# Mutating a minibinder against a Rhizobium ArsR/SmtB family transcription factor

The target is an ArsR/SmtB family transcription factor from Rhizobium: MDDLGRTSIQNAREITHLLKMIAHPTRVLILLLLVDEAKTVSDIQQSVGVPQAMVSQHLAQLRTANVLARRKVGRSAYYEVADPRIKPLLRLLQFPSSKRDA

The starting binder is: MSEKEKEIKEELKEFGKEVFGVSEDEAEEFGKNMLLIKLLLMGEPSAEKIKEMEDKYGSEDKTFQYHLEYVAEMKKKGKPPSLESFVKFVKKKQ

Computed backbone of the complex, before any changes:
């Protein structure tokens, strides 16, 4: 599927809005943490350098924008990437030689 | 903005116009946002971009500061940055 090959006007407006929502240091890192695995707010907070309340604010804003989805399992809330454009976008922009570290 | 960053931004603007049909009116913001995301992923922002981001985010968001420290450390060590090693770096700082 060409995830970025829709009609030009709708695609341009949608991708521009998506970029505005995610072009923030903490939001980019949250998306990287979630791209392959759903995580709780506590798990995310341990990996980013902001207080948990601020993590929660970023997550809520990204959920409202349909970038993330929230699933409640028991008393825990998990977040996961919901917008299928996120993973291809991050791969497009990401540094490709990261696997040498593994 | 450094000369290299200006070149990358212009490439991202053209990419946005050619691939996504971004108008000229929106191309500058598209390119700026793409550059920010790319710099966060690759980690070589200029001194001017660092100051801009510190002015905008630095008092509220230590993640940017950790990212800058991490990239500098990886450059000193001659190691490529990766998400996994950045997460380990941040955990050590906490």
């Amino acid at each position: 599927m060409d995830d970025l090959g829709r009609t030009s006007i709708q695609n341009a407006r949608e991708i521009t809005h998506l970029l505005k929502m995610i072009a923030h240091p903490t939001r980019v890192l949250i998306l990287l943490l979630l791209v392959d695995e759903a995580k709780t707010v506590s798990d995310i907070q341990q990996s980013v350098g902001v207080p948990q309340a601020m993590v929660s604010q970023h997550l809520a804003q990204l959920r409202t924008a349909n970038v993330l989805a929230r699933r409640k399992v028991g008393r825990s809330a998990y977040y996961e990437v919901a917008d299928p454009r996120i993973k291809p976008l991050l791969r497009l922009l990401q540094f490709p030689s990261s696997k040498r570290d593994a | 903005m450094s000369e290299k960053e200006k070149e990358i931004k212009e490439e991202l603007k053209e990419f946005g116009k050619e691939v996504f049909g971004v108008s000229e009116d929106e191309a500058e913001e598209f390119g700026k946002n793409m550059l920010l995301i790319k710099l966060l992923l690759m980690g070589e922002p200029s001194a001017e971009k660092i100051k801009e981001m510190e002015d905008k985010y630095g008092s509220e968001d230590k993640t940017f500061q950790y990212h800058l420290e991490y990239v500098a450390e990886m450059k000193k060590k001659g190691k490529p940055p990766s998400l996994e090693s950045f997460v380990k770096f941040v955990k050590k700082k906490q």

All structures and outcomes here come from computation, not from experiment.

## Round 1: Phe20→Leu and Thr63→Val

Q: Binder Phe20 rests on target Ile15, while binder Thr63 meets target Leu29 and hydrogen-bonds to the Gly49 backbone. Is Phe20→Leu with Thr63→Val an upgrade?

A: Yes, a predicted upgrade, and both mutations enter the working design. The binder shifts, bringing Leu20 against target Arg85 and Val63 against target Thr26. Its first helix gains contacts with target Pro88, Leu92 and Leu93, while its second loses some around Ile15, Lys20 and Ala23. The new nonpolar packing may explain the gain, though neither mutation earns sole credit.

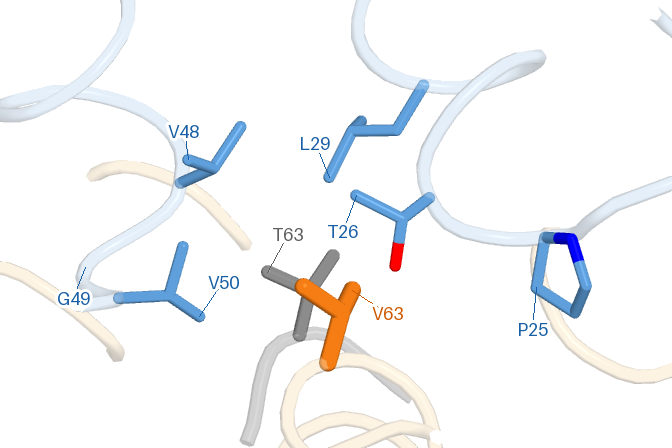
Thr63→Val, with the old side chain gray, the new one orange, and target residues including Thr26, Leu29 and Gly49 blue. Each close-up shows one of several predicted models, with close polar atoms joined by dashes; the text follows the consensus of the predictions, so the two can differ.

## Round 2: Met34→Arg and Leu41→Arg

Q: In the binder's second helix, Met34 touches target Ala23, Leu89 and Leu93, and Leu41 touches target Val28. With both mutated to arginine, does it bind more or less avidly?

A: Far less avidly, the prediction suggests, and no reliable binding pose emerges. These nonpolar patches probably cannot accommodate a buried charge.

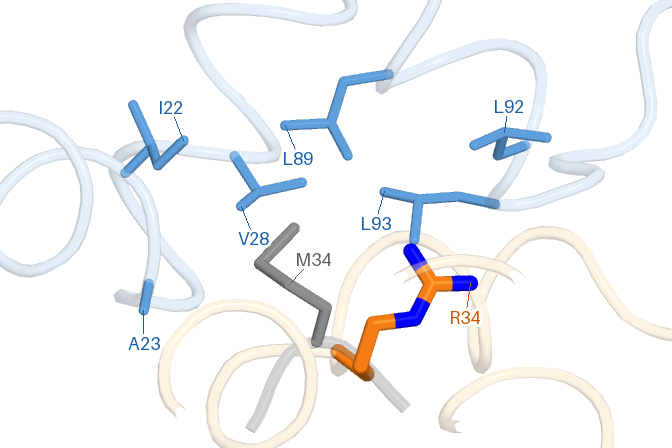
Met34→Arg, overlaid on the earlier pose, near target Ala23, Leu89 and Leu93.

## Round 3: Lys91→Ile

Q: Lys91, in the binder's fifth helix, grazes target Gln46. Quick question: does Lys91→Ile improve binding?

A: No, predicted binding is much worse, with the binder's placement uncertain. So faint a contact does not explain the loss.

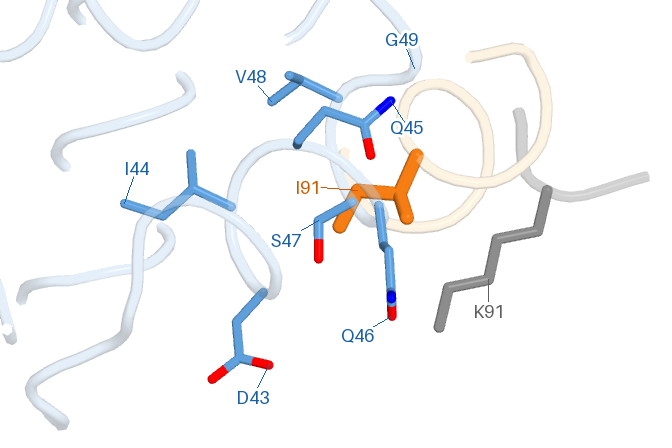
Lys91→Ile, overlaid on the earlier pose, near target Gln46 and Ser47.

## Round 4: Lys38→Thr and Gln94→Leu

Q: Binder Lys38 lies against target Leu93 and hydrogen-bonds to the backbone of target Leu93 and Gln94. The binder's own terminal Gln94 brushes target Gln45 and Gly49. Does Lys38→Thr with Gln94→Leu favour binding or disfavour it?

A: It strongly disfavours modelled binding, leaving no dependable complex. Threonine is probably too short for lysine's hydrogen bonds, but either mutation could be responsible.

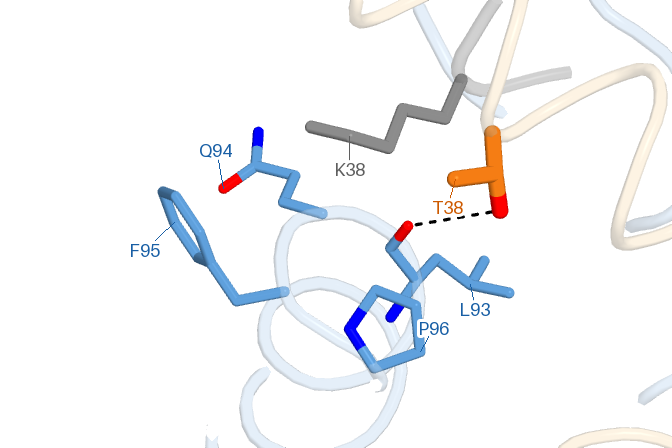
Lys38→Thr beside target Leu93, Gln94 and Phe95.

## Round 5: Ile37→Pro and Lys38→Ser

Q: Binder Ile37 sits against target Ala23, His24, Pro25 and Val28, while its neighbour Lys38 bonds to the target backbone. How would you characterise the impact of Ile37→Pro with Lys38→Ser on the bound state?

A: The computed bound state is greatly destabilised and poorly defined. Proline may disrupt the binder's second helix, and serine lacks lysine's reach.

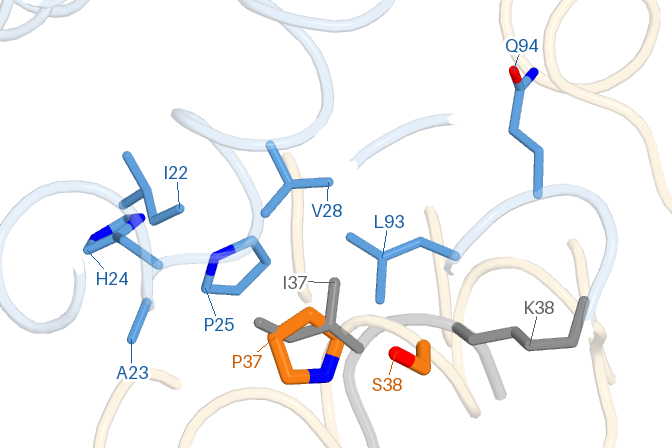
Ile37→Pro and Lys38→Ser near target Ala23, Pro25, Val28 and Leu93.

## Round 6: Phe30→His and Ile37→Leu

Q: Binder Phe30 nestles among target Leu19, Ile22 and Leu89, and binder Ile37 covers the patch around target Pro25. Would Phe30→His with Ile37→Leu bind any differently from the working design?

A: Yes, far more weakly in the prediction, with no settled pose. Histidine may be too polar for its site, and leucine's different branching may fit poorly.

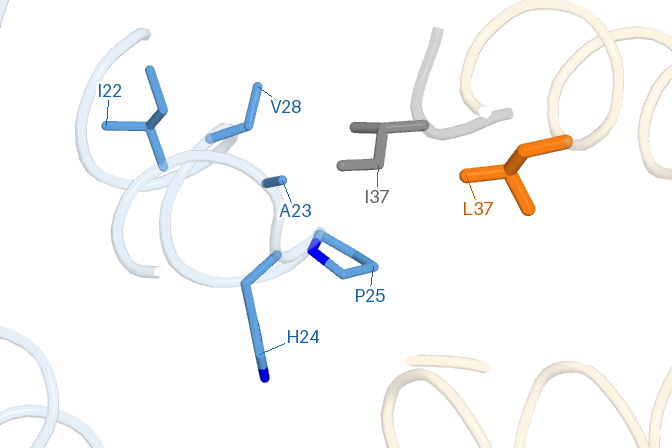
Ile37→Leu, overlaid on the earlier pose, near target Ala23, Pro25 and Val28.

## Round 7: Lys38→Phe and Tyr66→Met

Q: Binder Lys38 bonds to the target backbone, and Tyr66, in the binder's fourth helix, leans on target Gly49. Is Lys38→Phe with Tyr66→Met an upgrade?

A: No, a large predicted downgrade without a trustworthy interface. Losing lysine's hydrogen bonds or the flat ring against glycine could each contribute.

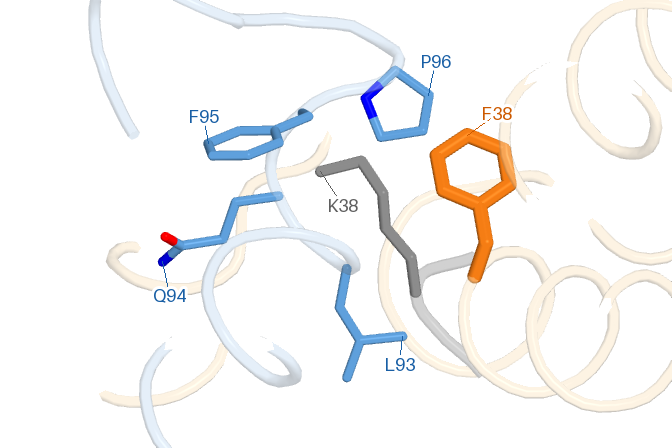
Lys38→Phe beside target Leu93, Gln94 and Phe95.

## Round 8: Leu20→Phe

Q: Leu20, in the binder's first helix, contacts target Arg85. After Leu20→Phe, does the binder bind more or less avidly?

A: Far less avidly, by computation, and its position becomes unclear. This variant is the starting design plus Val63, so the earlier gain seems to require Leu20.

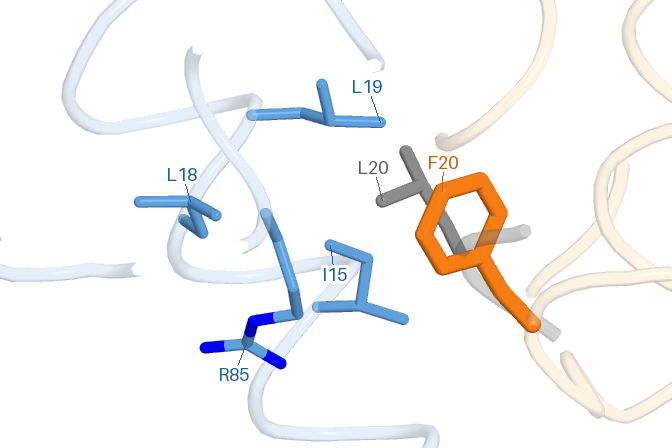
Leu20→Phe near target Ile15, Leu19 and Arg85.

## Round 9: Pro81→Gly

Q: Pro81, in a binder loop, makes no lasting target contact. Quick question: does Pro81→Gly improve binding?

A: No, it is predicted to bind worse. Glycine makes no steady contact either, while binder Ile8 gains target Pro96 and binder Tyr66 loses target Gly49. A floppier loop may let the helices drift.

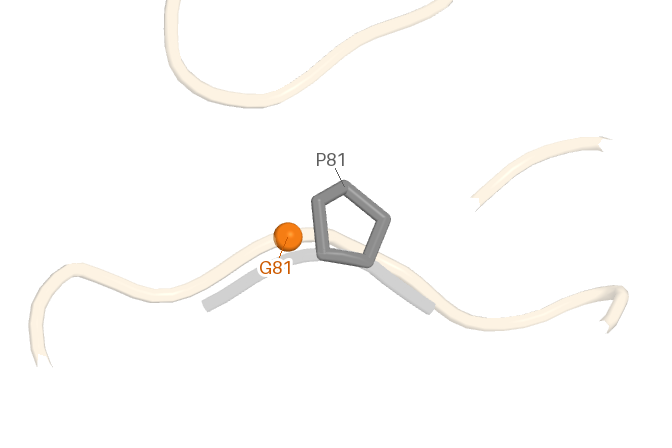
Pro81→Gly, with no target residue close enough to draw.

## Round 10: Lys38→Phe

Q: Binder Lys38 hydrogen-bonds to the backbone of target Leu93 and Gln94. Does Lys38→Phe alone favour binding or disfavour it?

A: It heavily disfavours predicted binding, giving no convincing pose even with binder Tyr66 intact. A target helix ends here, and its exposed carbonyls probably suit lysine's amine better than an aromatic ring.

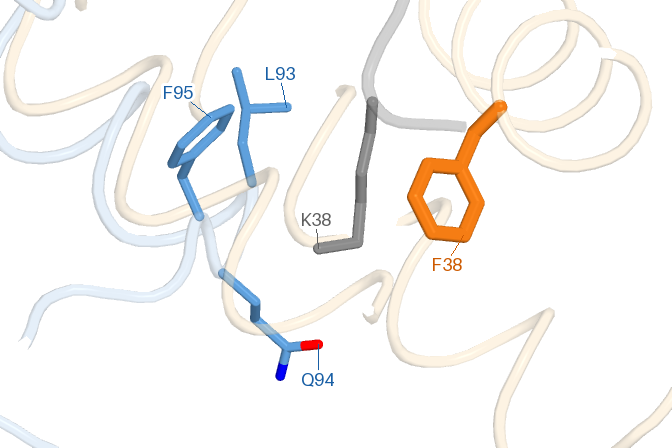
Lys38→Phe, overlaid on the earlier pose, beside target Leu93 and Gln94.

## Round 11: Phe30→Ile

Q: Binder Phe30 touches target Leu19, Ile22 and Leu89. How would you characterise the impact of Phe30→Ile on the bound state?

A: The modelled bound state is sharply destabilised, with no clear arrangement. Hydrophobicity alone seems insufficient, and the site may need the ring's size and shape.

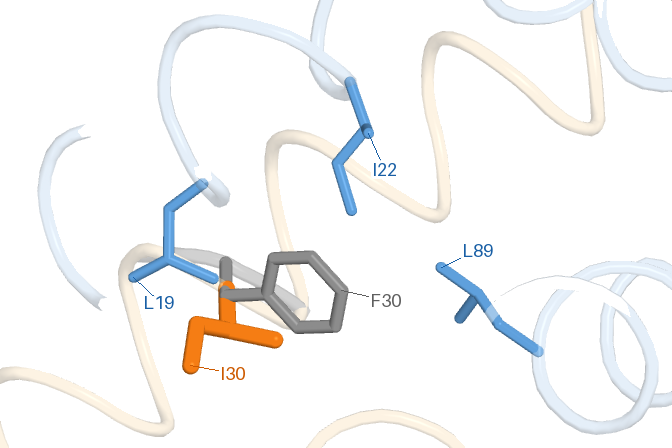
Phe30→Ile, overlaid on the earlier pose, among target Leu19, Ile22 and Leu89.

## Round 12: Asp61→Glu and Val90→Ala

Q: Binder loop residue Asp61 hydrogen-bonds to target His24 and Thr26, and binder Val90 skims target Ser47, Val48 and Gly49. Would Asp61→Glu with Val90→Ala bind any differently from the working design?

A: Yes, expected binding is far weaker, with no reliable placement. Glutamate's extra length may misalign the hydrogen bonds, though alanine's smaller surface could also matter.

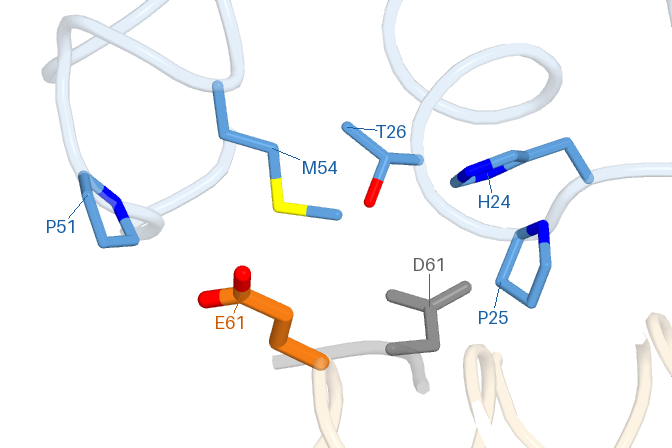
Asp61→Glu near target His24, Thr26 and Met54.

## Round 13: His67→Phe

Q: The working design still carries only Leu20 and Val63 as mutations. Its His67, in the fourth helix, just reaches target Leu29. Is His67→Phe an upgrade?

A: Yes, a large predicted upgrade, and Phe67 is kept. The ring settles against target Leu29 and Phe95, which probably suit it better than polar histidine. Elsewhere, binder Glu11 gains target Leu92, binder Lys38 moves a backbone bond from target Leu93 to Leu92, binder Leu41 trades target Val28 for Leu93, and binder Phe86 leaves target Leu29.

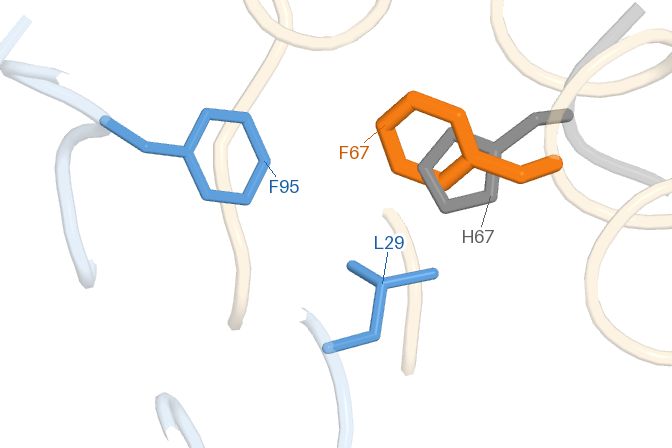
His67→Phe beside target Leu29 and Phe95.

## Round 14: Leu20→Phe

Q: Binder Leu20 still contacts target Arg85. With Phe67 present, does Leu20→Phe make binding more or less avid?

A: Far less avid, the prediction suggests, again without a firm pose. The bulkier ring may not fit the shifted arrangement.

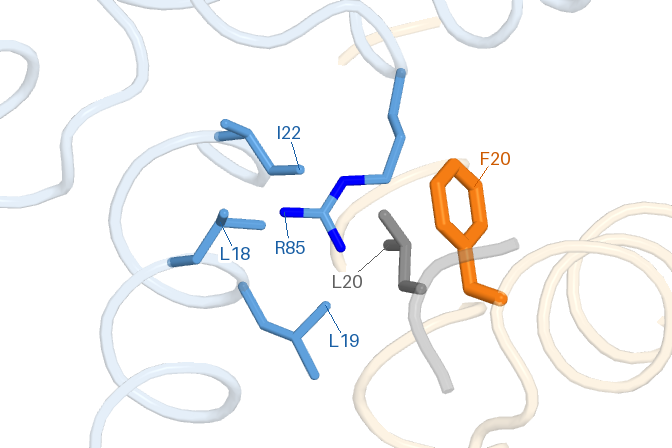
Leu20→Phe, overlaid on the earlier pose, near target Leu19, Ile22 and Arg85.

## Round 15: Lys62→Leu

Q: Lys62, in the binder's fourth helix, lies along target Met54. Quick question: does Lys62→Leu improve binding?

A: No, computed binding is much worse. Leu62 contacts target Val50 instead. Lysine's reach or charge may matter, but the swap hardly explains so large a loss.

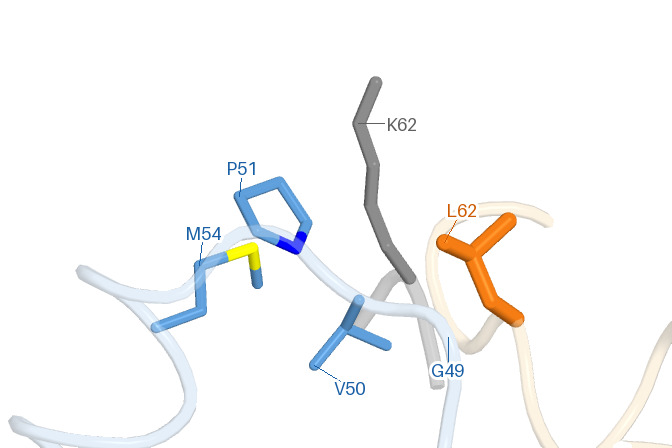
Lys62→Leu near target Val50 and Met54.

## Round 16: Lys91→Leu

Q: Binder Lys91 lightly brushes target Gln46. Does Lys91→Leu favour binding or disfavour it?

A: It strongly disfavours predicted binding, leaving the complex unresolved. The contacts offer no explanation, but the similar result with isoleucine suggests that this position prefers a polar side chain.

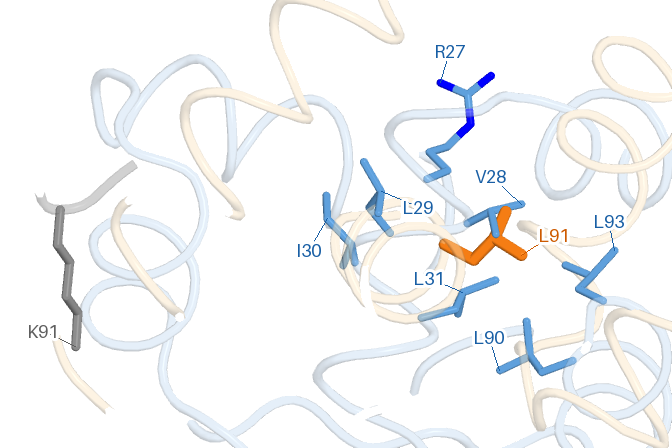
Lys91→Leu, overlaid on the earlier pose, with target Val28, Leu29 and Leu93.

## Round 17: Phe67→Leu

Q: Binder Phe67 touches target Leu29 and Phe95. How would you characterise the impact of Phe67→Leu on the bound state?

A: The modelled bound state is destabilised, so Phe67 stays. Leu67 only grazes target Pro25, while binder Phe86 picks up target Leu29 and Val48. Leucine is probably too small to bridge the ring's partners.

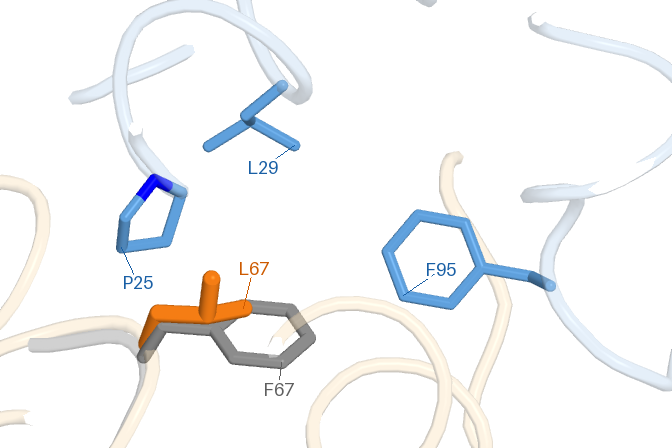
Phe67→Leu near target Pro25, Leu29 and Phe95.

## What this target wants

The best design carries Phe20→Leu, Thr63→Val and His67→Phe, and is predicted to bind far better than the start: MSEKEKEIKEELKEFGKEVLGVSEDEAEEFGKNMLLIKLLLMGEPSAEKIKEMEDKYGSEDKVFQYFLEYVAEMKKKGKPPSLESFVKFVKKKQ

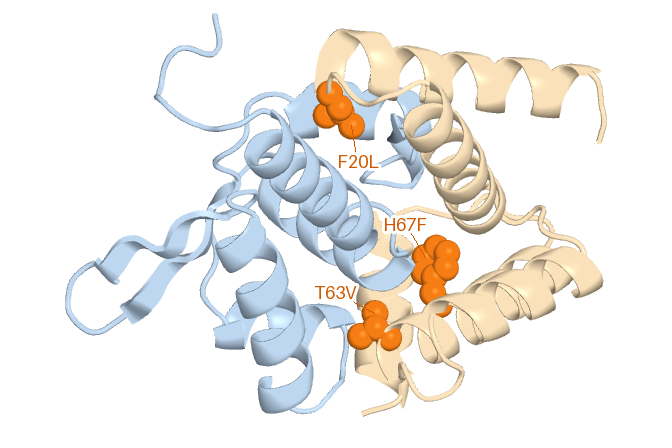
The final complex, with the target pale blue, the binder pale orange and the mutated side chains as orange spheres.

The predictions favour a largely nonpolar binder face. On the second helix, Phe30 meets target Leu19, Ile22 and Leu89, Ile37 covers target Ala23 to Pro25, and Met34 and Leu41 flank target Leu93. Binder Phe67 bridges target Leu29 and Phe95, with binder Leu83 nearby on target Leu32 and Leu33. Phenylalanine outperforms the alternatives tried at binder positions 30 and 67, whereas position 20 prefers leucine, at least alongside Val63.

Among polar binder residues, the predictions favour Lys38 for bonding to the target backbone, lysines at 62 and 91, and possibly Asp61 against target Thr26.

They argue against phenylalanine at binder position 38, leucine at 62, greasy side chains at 91 and glycine in place of Pro81. Arginine at 34 or 41 and proline at 37 also look risky, although these appear only in paired mutations.